# Designing a minibinder for RNA polymerase sigma24 factor

The target is RNA polymerase sigma24 factor from Micrococcales, or a domain of it: MDEGQERAYREFAAGAIPHLHRVAYGASRDRHRADDLVQTTLEKMYVAWPRVGRTASSPLAYARKVLVRILIDEQRRAWFRREVSVDAVPEQPAYDGRLRSVEDTPELVAALARLSQRQRLAVLLRHVEGLSVAEVSESMGISESNVKAATREGLGVLREVWGASELAKGAAS

The starting binder is: SDDDDEETPAERALRRRLERMSDSGLNEFMREMLNTLDDDDDDDEDPAERRRKFRIMWILFGVMQDRQ

Modelled complex:
């Protein structure tokens, strides 16, 4: 990679980090894991940069697909690991609706824990990154119908979480 | 690019306003934003309005993330 390509990559990476990080953080719900996911994504982009930097109309769109693929692959590996070591995994019910007190304002992480990974990715890509249904379908490798369903279901859960918090505060006060 | 990542003056003002909100105020803002989002990803939504909602959600998500 020549010096001009290296500089272009660094400029791309600096601009891409906030976009990739919001998706990675929202999906993983852990700052350190999100940092690692973004780093892995950017390393893959560096390797591909001689081709992608010249030919892709949107290197950021390409990077999002890479990140989504990593997240899907990690979910599959985590499932496989759980099959081998069952006792280590079932003790993590934090995603199962045992949010920090319903009387308190729900935290972003706890609210996202109520969603499946498909629902999180769909909502994040659609409404935080602003991708079209078609773009999310391509990134996630699922049908547009499934993107719409996952988004609707995810927003419904989030509205319920934040609606329930408002009822507990406003009505009781 | 760098220009795409740069917040406008209005967006910076929104970020500062959100950063000064109580946790209760911030969660109420999120609740209202969620009610404005289109469940049916209808192609008839104005692209400019959709982008405006995206920018607000982007800023809000960042502020809430920083509080975690």
């Amino acid at each position: 990679m020549d010096e001009g390509q290296e500089r272009a990559y660094r400029e791309f990476a600096a601009g891409a980090i906030p976009h990739l990080h919001r998706v990675a953080y929202g999906a993983s719900r852990d700052r350190h894991r999100a940092d690692d996911l973004v780093q892995t994504t950017l390393e893959k982009m560096y390797v591909a940069w001689p081709r992608v930097g010249r030919t892709a109309s949107s290197p950021l769109a390409y990077a999002r697909k890479v990140l989504v693929r990593i997240l899907i692959d990690e979910q599959r590996r985590a499932w496989f690991r759980r099959e081998v070591s069952v006792d280590a995994v079932p003790e993590q019910p934090a995603y199962d609706g045992r949010l920090r007190s319903v009387e308190d304002t729900p935290e972003l992480v706890a609210a996202l824990a109520r969603l499946s990974q498909r629902q999180r990715l769909a909502v994040l890509l659609r409404h935080v990154e602003g991708l079209s249904v078609a773009e999310v379908s391509e990134s996630m490798g699922i049908s547009e119908s499934n993107v719409k369903a996952a988004t609707r279901e995810g927003l419904g859960v989030l509205r319920e979480v934040w609606g329930a918090s408002e009822l507990a505060k406003g009505a009781a006060s | 690019s760098d220009d795409d990542d740069e917040e406008t003056p209005a967006e910076r003002a929104l970020r500062r306003r959100l950063e000064r909100m109580s946790d209760s105020g911030l969660n109420e803002f999120m609740r209202e934003m969620l009610n404005t989002l289109d469940d049916d990803d209808d192609d008839d939504e104005d692209p400019a309005e959709r982008r405006r909602k995206f920018r607000i959600m982007w800023i809000l998500f960042g502020v809430m993330q920083d509080r975690q």

All structures and effects on binding described here are computed predictions rather than measurements.

## 1. R31N+N35Q

Is R31N+N35Q predicted to bind less well than the parent sequence, meaning the best design so far?

Yes, far less well. Binder R31, in helix 2, lies against target W162 and forms a salt bridge with target E166, while binder N35 only grazes the surface. Neutral asparagine cannot make that bridge, but the mutant has no reliable bound structure, and neither mutation can be blamed alone.

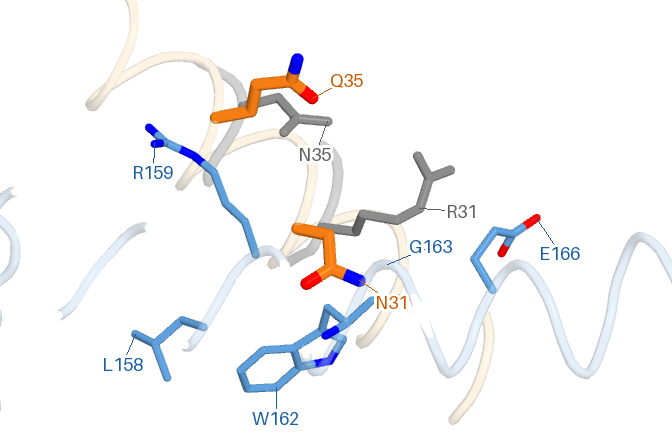
R31N+N35Q overlaid on the parent pose near target R159, W162 and E166, with old side chains gray, new ones orange and target residues blue. In every panel, a dashed line is a polar contact in that particular model; a bond that most other predictions lack is treated as absent in the text.

## 2. L37E+F61M

True or false: L37E+F61M changes predicted binding very little?

False; it deteriorates sharply. Binder L37, in a loop, rests on target H127 and L155. Binder F61, in helix 3, meets a hydrophobic patch formed by target L108, L112, L124 and V128. Adding charge at one site and removing a ring at the other may spoil this packing, though the mutant cannot be placed with confidence.

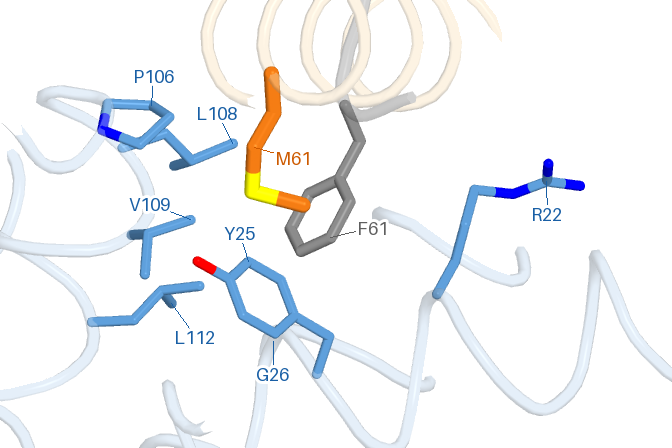
F61M near target R22, L108 and L112.

## 3. G62A

Is G62A expected to outperform the parent sequence?

No, it falls far short. Binder G62, in helix 3, only brushes target R22, yet one added methyl group leaves no convincing complex. Space may be tight here, but the contacts do not explain the loss.

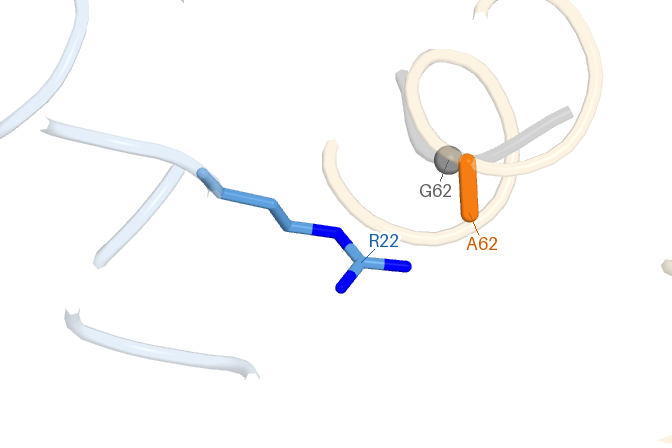
G62A overlaid on the parent pose beside target R22.

## 4. Q65M

Going by the predictions, would I regret ordering Q65M?

No, it improves modelled binding. Binder Q65 hydrogen-bonds to target H21 and touches target Y25. Methionine gives up that bond but settles against target R22, Y25 and L108, so a flexible nonpolar side chain seems to suit the edge of the hydrophobic patch. Q65M joins the parent sequence.

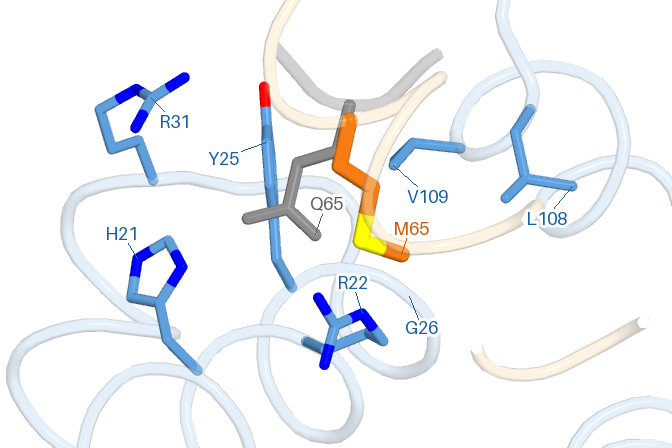
Q65M among target H21, R22, Y25 and L108.

## 5. R15T+W58Q

Is R15T+W58Q predicted to bind less well than the parent sequence?

No, it is predicted to bind better. Binder position 15 has no lasting contact before or after. At binder position 58, glutamine loses tryptophan's contact with target H19, keeps those with R22 and V128, and hydrogen-bonds to the V128 backbone. That bond may help, although the mutations are not tested separately. Both are carried forward.

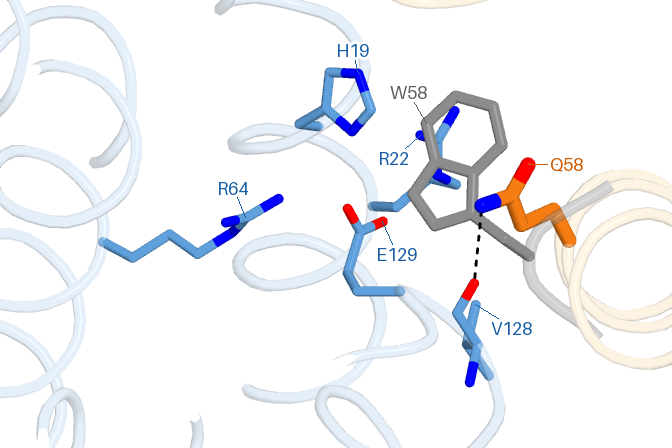
W58Q near target H19, R22 and V128.

## 6. L37D+F54W

True or false: L37D+F54W makes little difference to computed binding?

False; it deteriorates. Aspartate at binder position 37 loses leucine's contacts with target H127, L155 and R159. The binder shifts, and its new W54 lies against target R126, G130 and L131, hydrogen-bonding to the R126 backbone. Losing the leucine may outweigh whatever the larger ring offers.

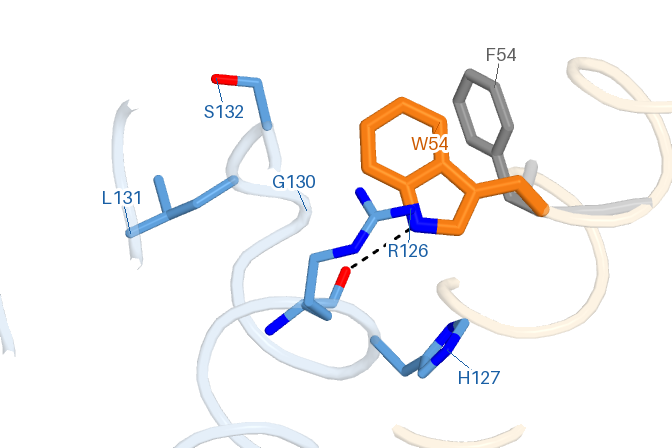
F54W near target R126, G130 and L131, with the old binder overlaid on the new pose.

## 7. D5F+Q58W

Is it correct to say that D5F+Q58W outperforms the parent sequence in predicted binding?

Correct, it does. Binder D5 has no stable partner, whereas phenylalanine nestles against target Y62, K65, V66 and R69. An aromatic ring suits both tyrosine and the hydrocarbon stems of lysine and arginine. The pose shifts, and the restored binder W58 now meets target K65, V68 and R69 as well as V128. Binder D3 and E6 also gain salt bridges to target R51.

Either mutation could drive this rearrangement, and both enter the parent sequence.

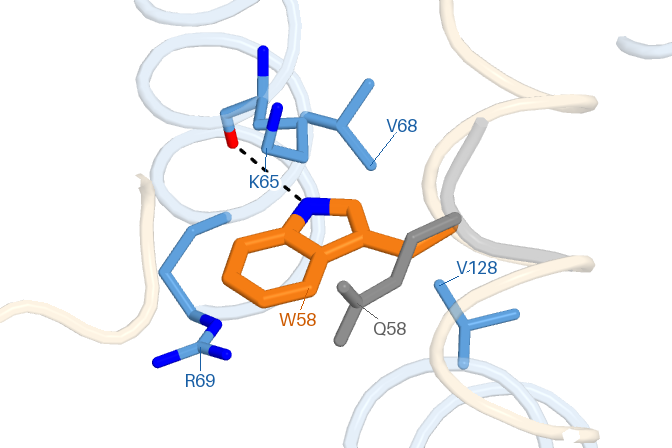
Q58W near target K65, V68, R69 and V128, with the old binder overlaid on the new pose.

## 8. R50D+I59L

Is R50D+I59L a mutant I would regret ordering?

Probably; predicted binding gets much worse. Binder R50 sits near the similarly charged target R126, which makes an acid look attractive. However, it also hydrogen-bonds to the backbone of target G130 and L131, and aspartate lacks its reach and donor groups. Binder I59 only skims target K65. Without a trustworthy mutant structure, the cause remains uncertain.

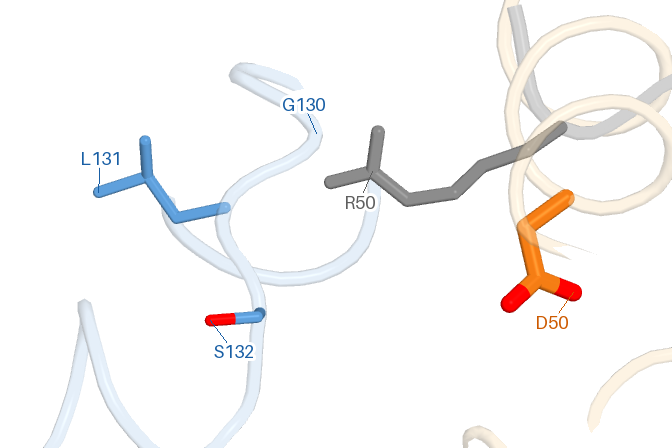
R50D beside target G130, L131 and S132.

## 9. V63W

Is V63W expected to bind less well than the parent sequence?

Yes, much less well. Binder V63 hardly reaches target R64, and tryptophan finds no steady partner. The binder moves, separating its D3 from target R51 and its F5 from target Y62. The added bulk may be incompatible with the parent arrangement.

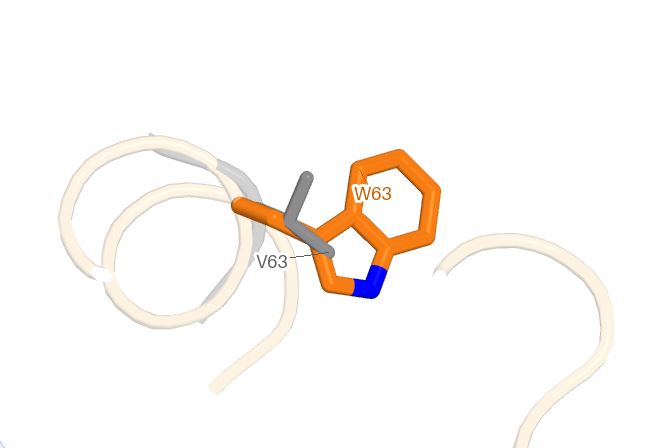
V63W with the old binder overlaid on the new pose and no target residue close enough to draw.

## 10. F5D+L34M

True or false: F5D+L34M leaves modelled binding nearly unchanged?

False; it drops steeply, and no dependable pose emerges. F5D removes the ring lying on target Y62 and V66, while L34M replaces a branched side chain fitted against target L158, R159 and W162. The result fits an anchoring role for binder F5 without isolating it.

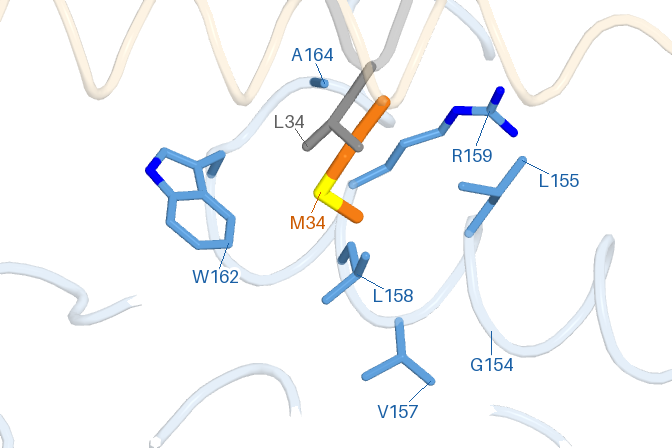
L34M overlaid on the parent pose near target L158, R159 and W162.

## 11. N35W+G62W

Does N35W+G62W outperform the parent sequence in computed binding?

No, it underperforms by a wide margin. Binder position 35 remains peripheral, while binder W62 gains packing against target V23, R64 and V68. Elsewhere, binder E6 loses its salt bridge to target R51, and binder F5 its backbone hydrogen bond to target K65. The local gain appears to come at the expense of the N-terminal loop.

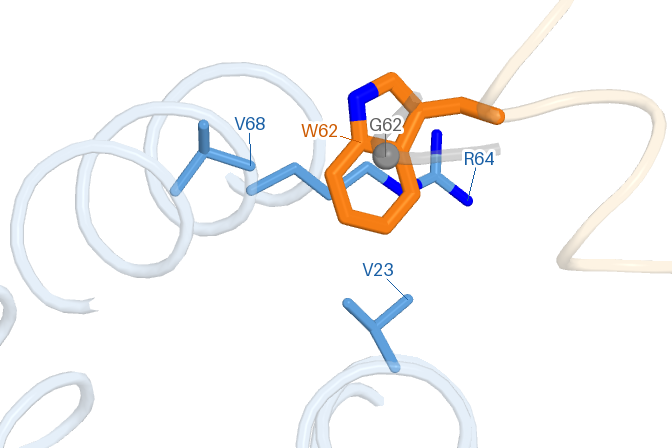
G62W against target V23, R64 and V68.

## 12. R31M+F61M

Would I regret ordering R31M+F61M?

Probably; expected binding is far worse. In a shifted pose, binder M31 touches target R159 and W162 but lacks arginine's hydrogen bond to the W162 backbone. Binder M61 keeps target L108 but loses L124 and V128, suggesting that methionine fills this patch less fully than phenylalanine. Either loss could matter.

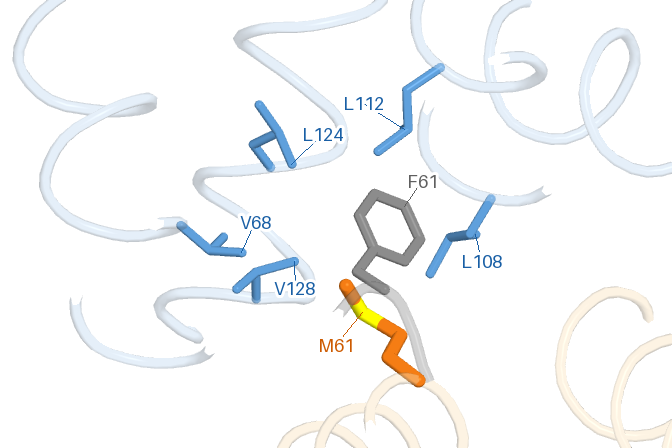
F61M near target L108, L124 and V128.

## 13. Q68L

Is Q68L predicted to bind less well than the parent sequence?

Yes, far less well. Q68, the binder's last residue, lies against target E107. A polar amide plausibly suits this acidic neighbor better than leucine does, but the mutant's placement is too uncertain to confirm that.

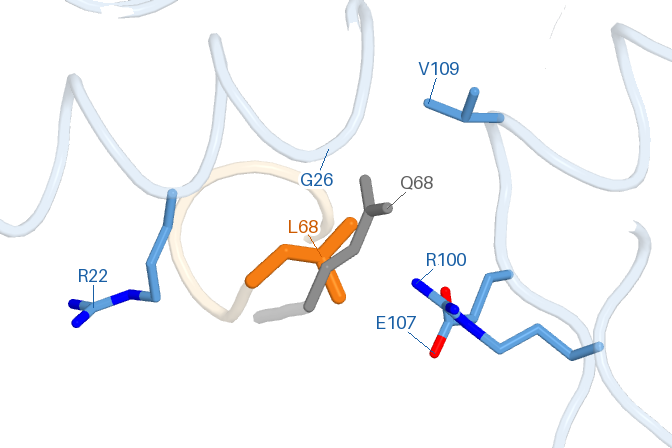
Q68L overlaid on the parent pose near target E107 and V109.

## 14. D3V+D41W

True or false: D3V+D41W has little effect on predicted binding?

False; it worsens greatly. Binder D3 and D41 form salt bridges with target R51 and K148, respectively, and neither hydrophobic replacement holds a contact. The binder also shifts, taking its F5 away from target Y62 and K65. The charge pairs may help position the loops.

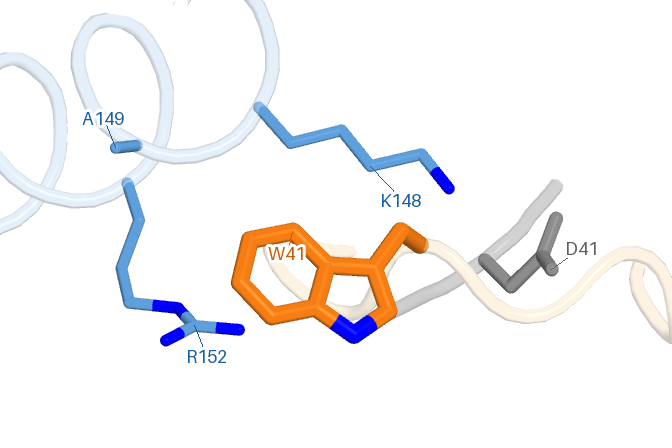
D41W near target K148 and R152, with the old binder overlaid on the new pose.

## 15. R31M+N35D

Is it correct to expect R31M+N35D to outperform the parent sequence?

Incorrect; it is predicted to do far worse, with no credible bound arrangement. Binder R31 hydrogen-bonds to the backbone of target W162, which a methionine side chain cannot do, and binder N35 lightly touches target A164 and A168. Replacing R31 again accompanies a loss, though always alongside another mutation.

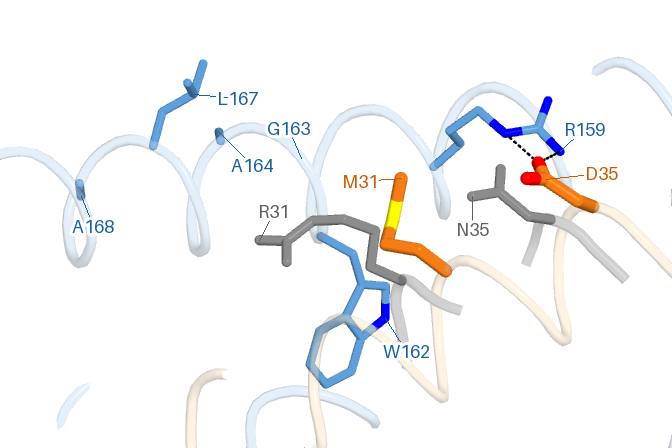
R31M+N35D near target W162, A164 and A168.

## 16. L34K+D42V

Is L34K+D42V something I would regret ordering?

Probably; modelled binding gets much worse, and the pose is unresolved. Lysine brings charge to where binder L34 meets target L158, W162 and the positive R159. Valine removes an acid that just reaches target R126. The lysine seems the likelier problem, but it is not tested alone.

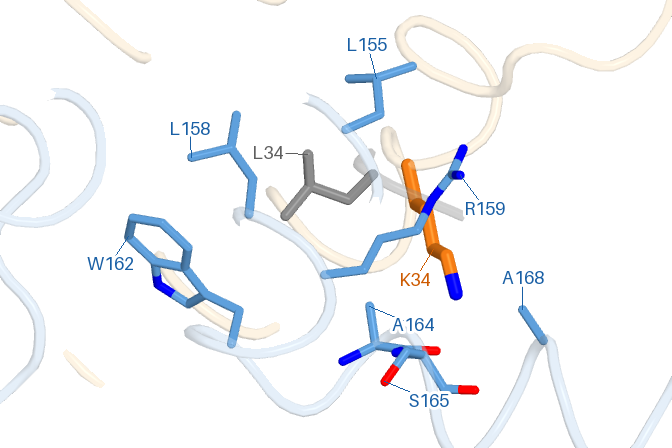
L34K overlaid on the parent pose near target L158, R159 and W162.

## What does this target want from a binder?

The best design is mutant 7, which differs from the start by D5F+R15T+Q65M and is predicted to bind far better: SDDDFEETPAERALTRRLERMSDSGLNEFMREMLNTLDDDDDDDEDPAERRRKFRIMWILFGVMMDRQ

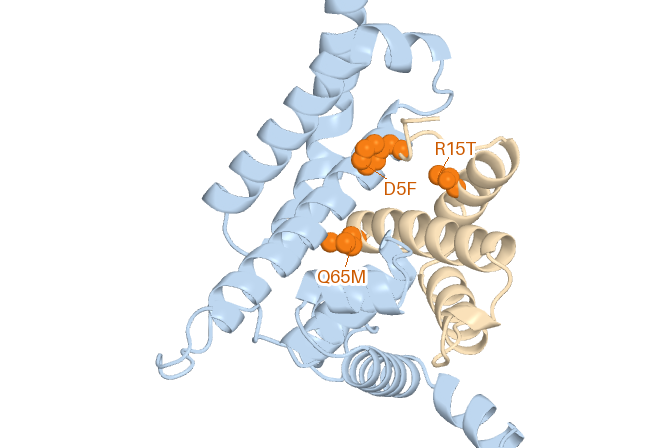
The final complex, with the target pale blue, the binder pale orange and side chains that differ from the start as orange spheres.

The predictions favor nonpolar side chains on several target surfaces. Binder F5 and W58 supply aromatic rings to the target helix spanning Y62 to R69, and binder F54 covers target V128 to G130. Binder F61 and M65 occupy the patch around target L108, with Q65M the only gain traced to a single mutation. Binder M30, L34 and L37 follow the target helix bearing L155 and W162.

Around these, the predictions favor acids at binder positions 3, 6, 39 and 41, facing target R51, R159 and K148. They also favor keeping the backbone-binding arginines at binder positions 31 and 50, and glutamine at 68.

They argue against enlarging binder G62, tryptophan at 63 and leucine at 68. Less directly, paired mutations argue against charge at 34 or 37 and methionine at 61. A new local contact is no assurance of better predicted binding when contacts elsewhere are lost.